User: The target is hemerythrin from Hydrogenophilaceae, and the binder is an 80-residue minibinder. How does the starting design sit on it?
Target sequence: MANDKSGFTPLEWRPQLAVGHEKIDKDHKRLIELINEVQSLFVTHASMGVLTLALDALHDYTRDHFAREESVMRKIDYPHFHKHAQAHETLVRRLNDLTEKILLAHSQQTSADSLPKENKEALLQLLRDWLIHHVIQEDLKMRDYLLGAAV
Starting binder sequence: SKEEKEKEKAIRKLRRQLAIRYLENWLSGKATASPEELKAILSWLEGNLKKYAPKDMTDEEYRYGKSVYERALRKYKESQ

Expert: Helix 1 of the binder makes most of the contacts, with help from helix 2. On helix 1, Glu4, Lys7 and Glu8 reach a polar stretch of the target: Arg63, Arg93, Asn96, Asp97 and Glu100. Leu14 and Leu18 pack on the target's Leu103, and Arg15 pairs with its Asp56. On helix 2, Glu37 meets target Ser47 and Val50, while Trp44 meets Leu53 and Asp56. One blemish is that Glu4 lies near Asp97, a like charge. All structures here are computed, and so is every shift in binding, which reflects how a structure prediction model rates each variant's interface; nothing is measured.

User: Step 1 is R15Y, on helix 1. What does it do?

Expert: The change is predicted to weaken binding, so the starting design remains the parent. Arg15 forms a salt bridge with target Asp56 and hydrogen-bonds to the backbone of Thr52. Tyr15 hydrogen-bonds to the backbone of Asp56 and packs on Thr52, Leu55, Asp56 and Leu103. That is more packing, so the contacts don't explain the drop; the bulk of the stiff ring may be a poor fit.

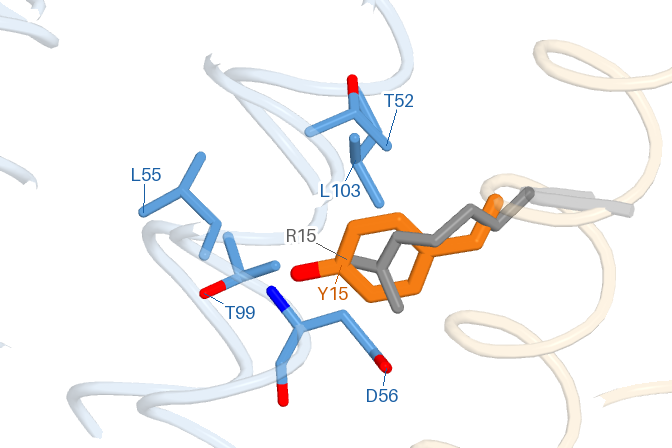
R15Y in close-up, with the old side chain gray, the new one orange and target residues Thr52, Leu55, Asp56, Thr99 and Leu103 blue. Each close-up shows one of several predicted models, with close polar atoms joined by dashes; some don't hold up in repeat predictions, and the text doesn't count them.

User: Step 2 combines R15M with R63E and Y64K, both on the binder's helix 3.

Expert: This trio ranks far worse, and the parent stands. Arg15 has the Asp56 and Thr52 contacts already described, while the binder's Arg63 and Tyr64 have no steady contact with the target. The model finds no reliable placement for the variant, so its new contacts can't be read, and the blame can't be assigned to any one change.

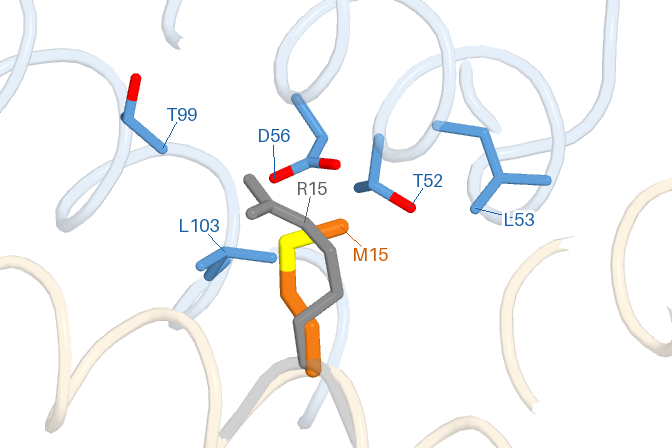
R15M laid onto the earlier design's pose, near target residues Thr52, Leu53, Asp56, Thr99 and Leu103.

User: Step 3 is E4Y and K5W on helix 1, with W44K on helix 2.

Expert: Binding is predicted to be much weaker, and the parent is kept. Glu4 packs on target Arg93 and hydrogen-bonds to Asn96; Lys5 touches nothing steadily; Trp44 packs on Leu53 and hydrogen-bonds to Asp56. Again no trustworthy pose emerges. Swapping a large aromatic for a charged lysine beside Leu53 may hurt, but the three changes can't be separated.

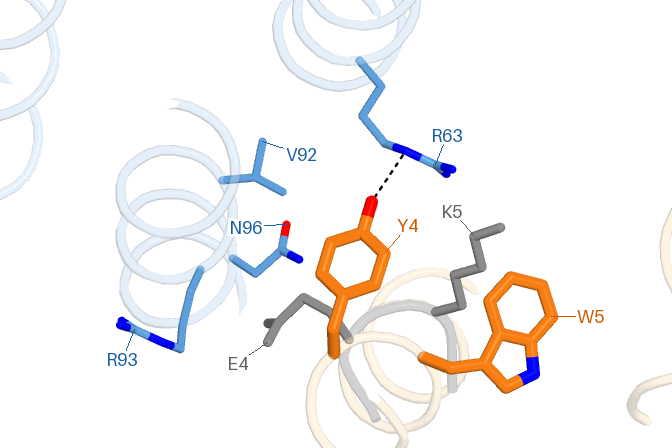
E4Y and K5W, near target residues Arg63, Val92, Arg93 and Asn96.

User: Step 4 is E8Y on helix 1, plus E37T and A40M on helix 2.

Expert: Far worse again in the predictions, so nothing carries forward. Glu8 forms a salt bridge with target Arg63 and hydrogen-bonds to His59 and Asn96. Glu37 hydrogen-bonds to Ser47 and packs on Val50, and Ala40 only grazes Leu53. The variant's placement is too uncertain to read, though tyrosine cannot replace glutamate's negative charge opposite Arg63, which may contribute.

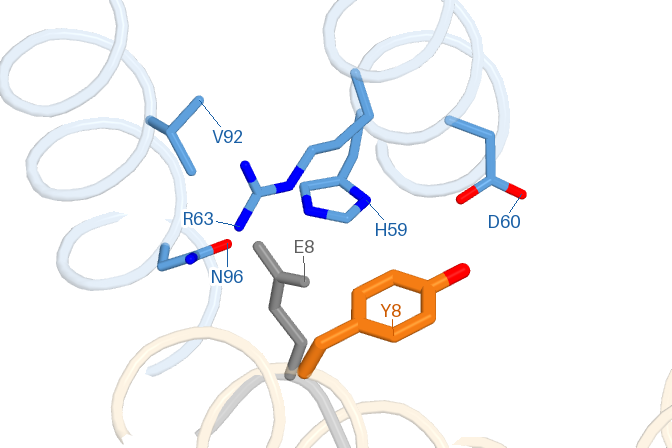
E8Y laid onto the earlier design's pose, near target residues His59, Asp60, Arg63, Val92 and Asn96.

User: Step 5 makes three changes on helix 1: E4R, E8S and I11Q.

Expert: The predicted loss is large, and the parent is unchanged. Glu4 and Glu8 both bond to Asn96, Glu8 also pairs with Arg63, and Ile11 packs on Asn96 and Glu100. With no dependable pose for the variant, the new contacts are unknown. Removing two negative charges near target Arg63 and Arg93 is a plausible cause, but the changes came together.

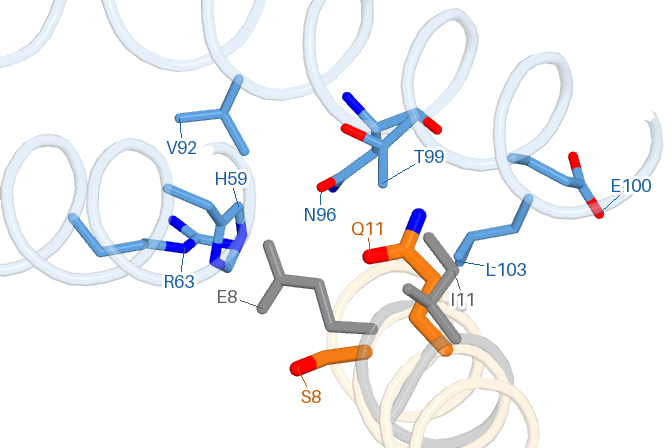
E8S and I11Q laid onto the earlier design's pose, near target residues His59, Arg63, Val92, Asn96, Thr99, Glu100 and Leu103.

User: Step 6 is Q17M and L18H, late in helix 1, with N48Q on helix 2.

Expert: This variant is predicted to bind more tightly, and all three changes enter the new parent. Gln17 had no steady contact; Met17 packs on target Ser107. Leu18 packed on Leu103 and His106, whereas His18 packs on Met48, Leu103 and Ser107 and hydrogen-bonds to the backbone of Leu103. Residue 48 goes from no steady contact to a faint touch on Asp56. Histidine's ability to pack and hydrogen-bond at once may help, but no change is isolated.

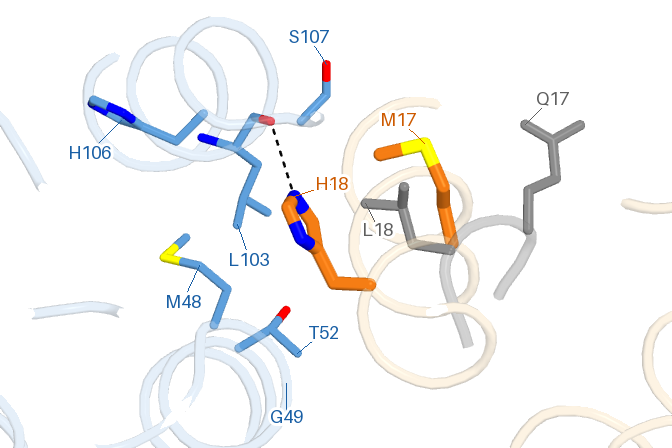
L18H and Q17M, near target residues Met48, Gly49, Thr52, Leu103, His106 and Ser107.

User: Step 7, on that parent, is K7R and R21E on helix 1 and W44Y on helix 2.

Expert: It ranks far worse and is dropped. Arg7 keeps Lys7's salt bridges to target Asp97 and Glu100 but no longer packs on Asn96. Tyr44 still packs on Leu53 and Asp56, without Trp44's hydrogen bond to Asp56. Arg21 hydrogen-bonded to the backbone of Ser107; Glu21 has no steady contact, and Met17 also loses Ser107. That weakened hold around Ser107 may matter, though the bundle hides each change's share.

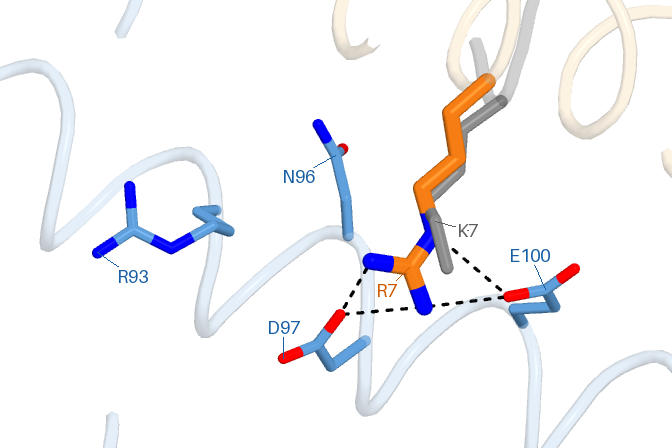
K7R, near target residues Arg93, Asn96, Asp97 and Glu100.

User: Step 8 is E8A, R15N and H18L, all on helix 1.

Expert: Predicted binding falls sharply, and the parent holds. Ala8 loses Glu8's links to target His59, Arg63 and Asn96. Asn15 packs on Leu53 instead of meeting Thr52 and Asp56, and Leu18 loses all of His18's contacts. The binder also settles in a different pose, so these losses partly reflect the shift, and no single change can be blamed.

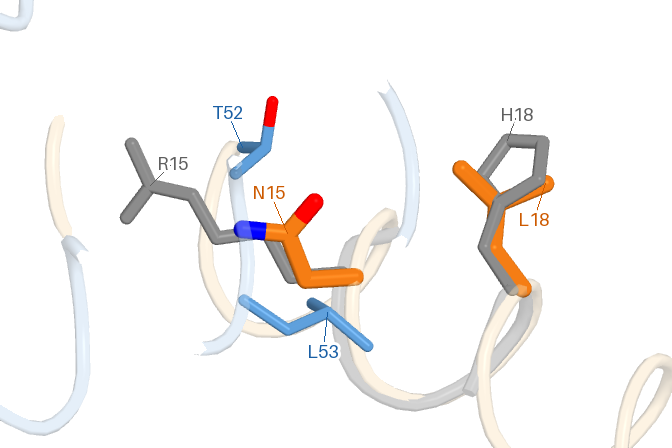
R15N and H18L, with the old binder laid onto the new pose, near target residues Thr52 and Leu53.

User: Step 9 is I11L and L14N on helix 1 and W44H on helix 2.

Expert: Predicted binding is about the same, so the parent is kept. Ile11 loses its packing on target Asn96 and Glu100, and Leu14 its packing on Glu100, Leu103 and Leu104. His44 keeps Trp44's contacts with Leu53 and Asp56 and adds Ala57. The pose differs here too, and the contacts don't explain why so much lost packing costs nothing.

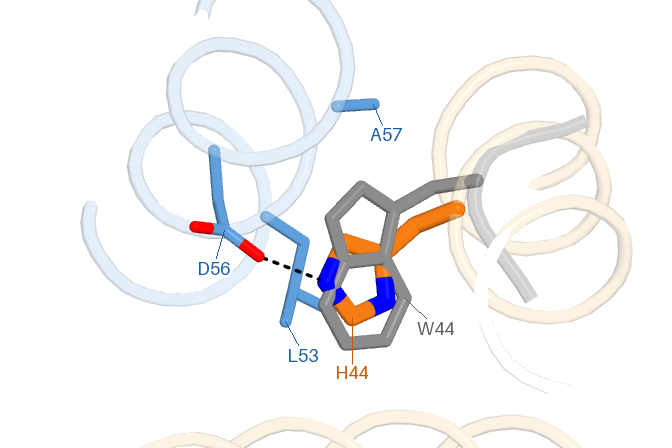
W44H, with the old binder laid onto the new pose, near target residues Leu53, Asp56 and Ala57.

User: Step 10 is A10R alone, on helix 1.

Expert: A10R is predicted to strengthen binding and joins the parent. Ala10 barely reached target Glu100; Arg10 forms a salt bridge with it. Lys7 gives up its own bridge to Glu100 and Glu8 its bridge to Arg63, while His18 now packs on His106. The likely reason is the positive charge placed against Glu100.

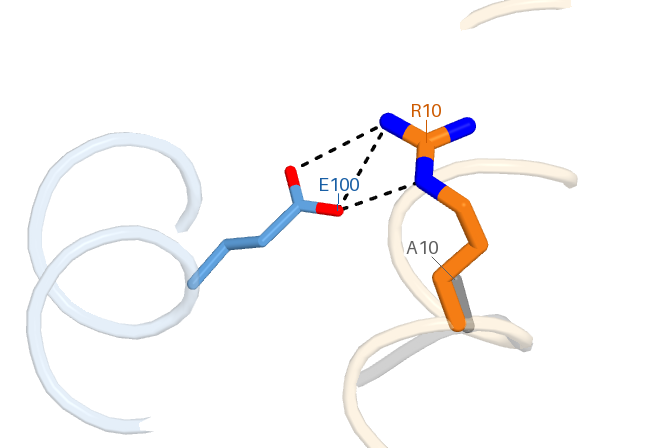
A10R, near target residue Glu100.

User: Step 11 is E4R and L14Y on helix 1, with A40N on helix 2.

Expert: The trio ranks worse, leaving the parent as it was. Glu4 packed on target Arg93 and bonded to Asn96; Arg4 instead sits near Arg63, a like charge. Tyr14 keeps Leu14's packing on Leu103 and Leu104 and adds Glu100, and residue 40 still only brushes Leu53. The repulsion at position 4 is a reasonable suspect, but not an isolated one.

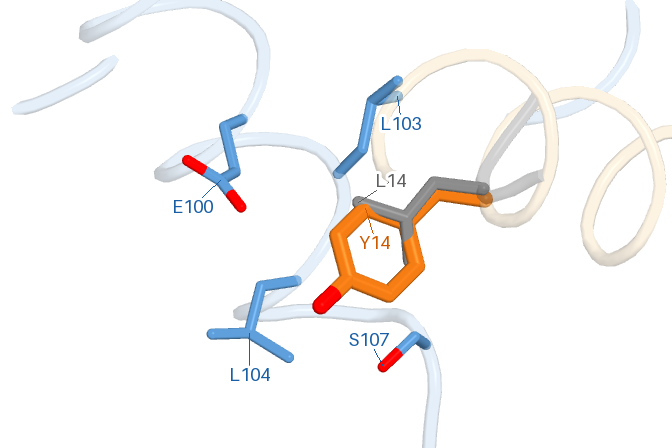
L14Y, near target residues Glu100, Leu103, Leu104 and Ser107.

User: Step 12 is D56E, on the binder's helix 2.

Expert: No real change is predicted, and the parent stays. This is the binder's own Asp56, not the target's. Neither it nor Glu56 has a steady contact with the target, and the charge is the same, which fits the flat result. Glu8 regains its salt bridge with target Arg63, without visible benefit.

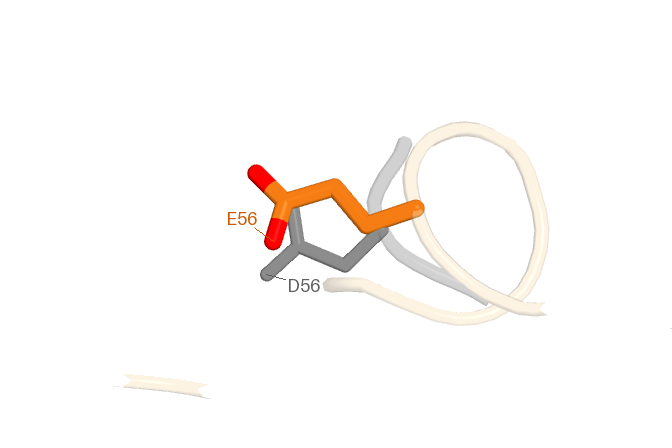
D56E on the binder, with no target residue close enough to be drawn.

User: Step 13 is E4W and R10K on helix 1 and E37K on helix 2.

Expert: Weaker binding is predicted, so none of the three is kept. Trp4 packs on target Glu89, Val92 and Arg93 but loses Glu4's hydrogen bond to Asn96. Lys10 keeps the salt bridge with Glu100 and packs on Glu100 and Leu104; Lys37 still packs on Val50. Lys7 and Glu8 gain salt bridges to Glu100 and Arg63, yet both lose contact with Asn96. That loss may outweigh the gains, though the changes can't be told apart.

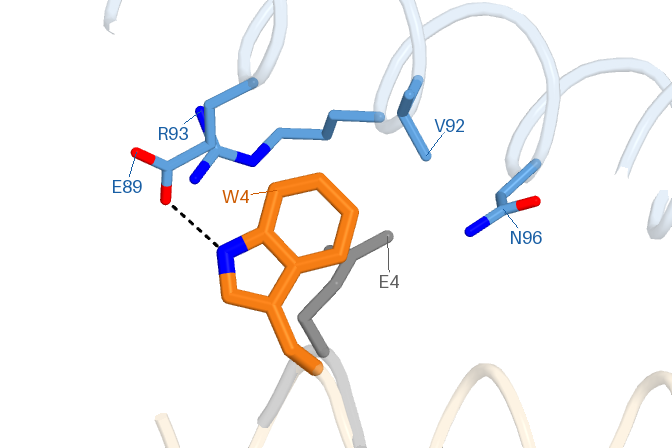
E4W, near target residues Glu89, Val92, Arg93 and Asn96.

User: Step 14 tests R15N by itself.

Expert: It comes out level with the parent, which is retained. Arg15 packed on target Thr52 and Asp56 and bridged Asp56. Asn15 reaches only Thr52, by packing and a hydrogen bond. Glu8 gains links to His59 and Arg63, which may offset the loss. At this position, the salt bridge to Asp56 looks dispensable.

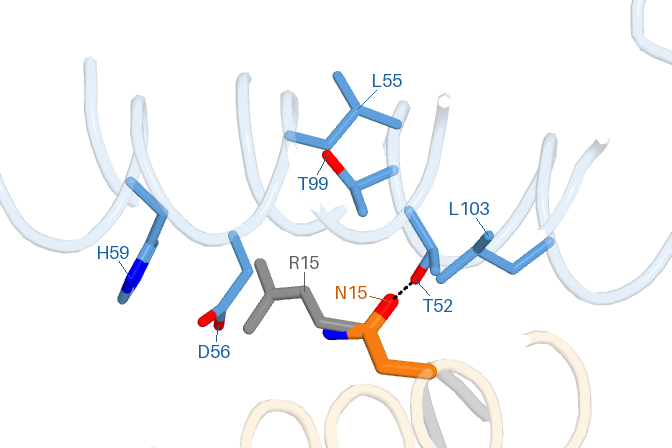
R15N, near target residues Thr52, Leu55, Asp56, His59, Thr99 and Leu103.

User: Step 15 is R10M alone.

Expert: R10M is predicted to weaken binding, so Arg10 stays. Met10 barely meets target Glu100 and has no charge to offer it. New salt bridges from Glu4 to Arg93, Lys7 to Glu100 and Glu8 to Arg63 don't make up the difference. The missing positive charge at position 10 is the likeliest reason.

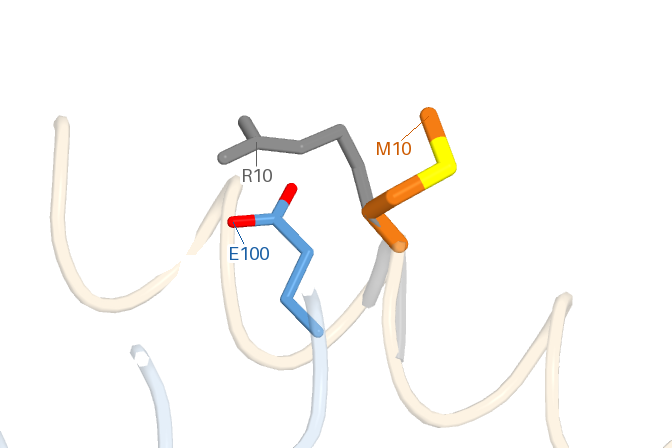
R10M, near target residue Glu100.

User: Step 16 is R15M alone, on the current parent.

Expert: This one ranks better, and Met15 is carried forward. Arg15 packed on target Thr52 and Asp56 and bridged Asp56; Met15 gives up the bridge but packs on Thr52, Leu55, Asp56 and Leu103. A flexible, nonpolar chain probably suits the leucines here. Tyr15 touched the same four residues in an earlier parent and ranked worse, so shape seems to count as well as contact.

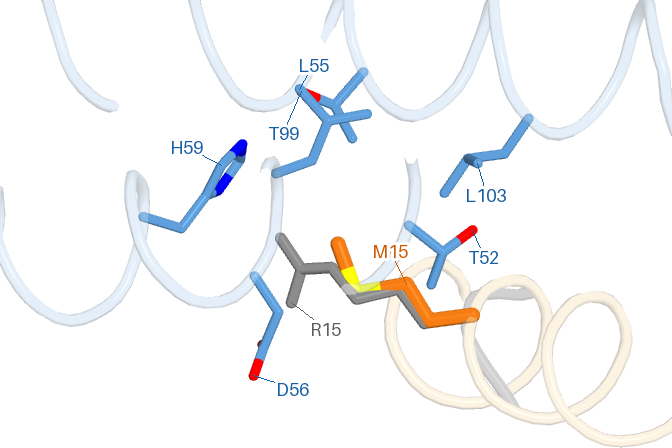
R15M, near target residues Thr52, Leu55, Asp56, His59, Thr99 and Leu103.

User: Step 17 is E37A, on helix 2.

Expert: Predicted binding is essentially unchanged, and Glu37 remains in the parent. Glu37 packs on target Val50, while the smaller Ala37 hardly reaches it. This contact seems to contribute little.

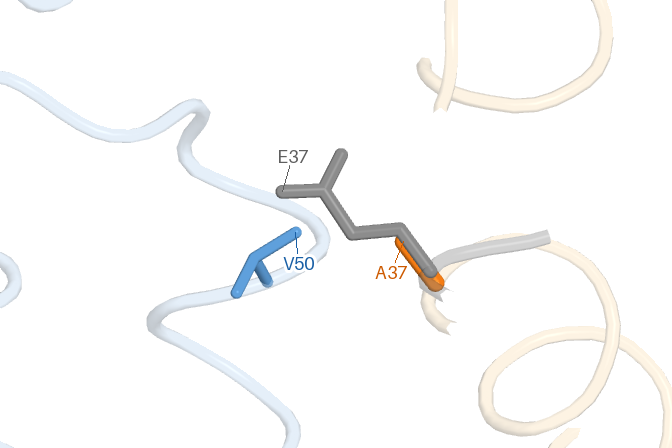
E37A, near target residue Val50.

User: Step 18 is I11H, M15K and R21T, all on helix 1.

Expert: The result is far worse, and the parent survives. His11 keeps Ile11's packing on target Asn96 and Glu100 and adds a hydrogen bond to Glu100. Lys15 bridges Asp56 but loses Leu55. Thr21 loses Arg21's packing on Gln108 and its hydrogen bonds to the backbones of Ser107 and Gln109. Glu4 and Glu8 also let go of Asn96, and Met17 of Ser107. The shorter threonine's lost reach may be one cause among several.

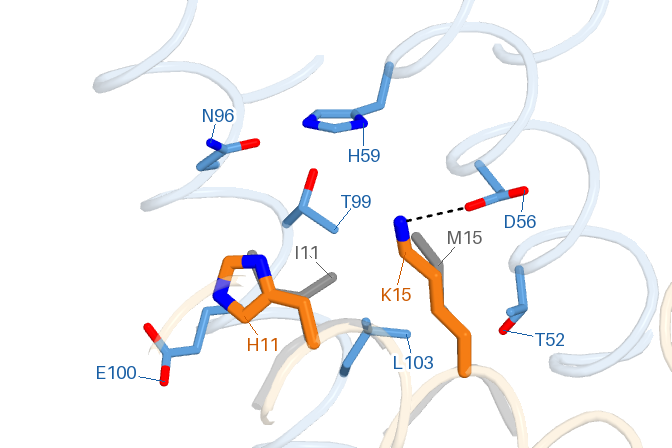
M15K and I11H, near target residues Thr52, Asp56, His59, Asn96, Thr99, Glu100 and Leu103.

User: Which design ends up best?

Expert: The step 16 design, which carries A10R, R15M, Q17M, L18H and N48Q. It is predicted to bind far more tightly than the start, with a confident modelled interface.
Final binder sequence: SKEEKEKEKRIRKLMRMHAIRYLENWLSGKATASPEELKAILSWLEGQLKKYAPKDMTDEEYRYGKSVYERALRKYKESQ

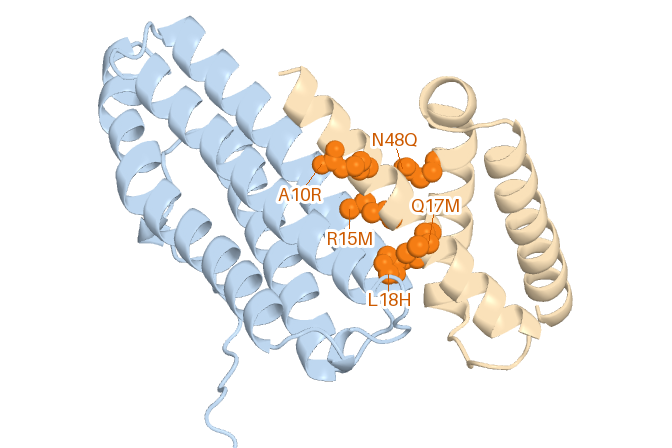
The whole final complex, with the target pale blue, the binder pale orange and the side chains that differ from the start as orange spheres.

User: What does this target want from a binder?

Expert: The predictions favor a helix 1 that matches charge at one end and packs at the other. The clearest lesson is position 10: a positive charge facing target Glu100, best as arginine, since alanine and methionine both rank lower. Lysine keeps the bridge but was tried only in a weaker bundle. Position 15 favors flexible, nonpolar methionine against Thr52, Leu55 and Leu103; arginine and asparagine rank lower, as does tyrosine in the starting design.

Other lessons are less certain because the changes came together. Negative Glu4 and Glu8 suit Asn96 and the nearby arginines, and every bundle replacing either ranks worse. Arg21 appears worth keeping for its hold on the loop around Ser107. Met17 and His18 arrived in a favorable bundle, so their credit is shared. Trp44 packs on Leu53 and bonds to Asp56; lysine and tyrosine there came in much weaker bundles, but histidine came in a neutral one. Ile11 and Leu14 add packing, though their need is equally unsettled. Position 37 tolerates alanine.

What to avoid is a positive charge near target Arg63, an uncharged residue opposite Glu100, and judging a change by its number of contacts alone.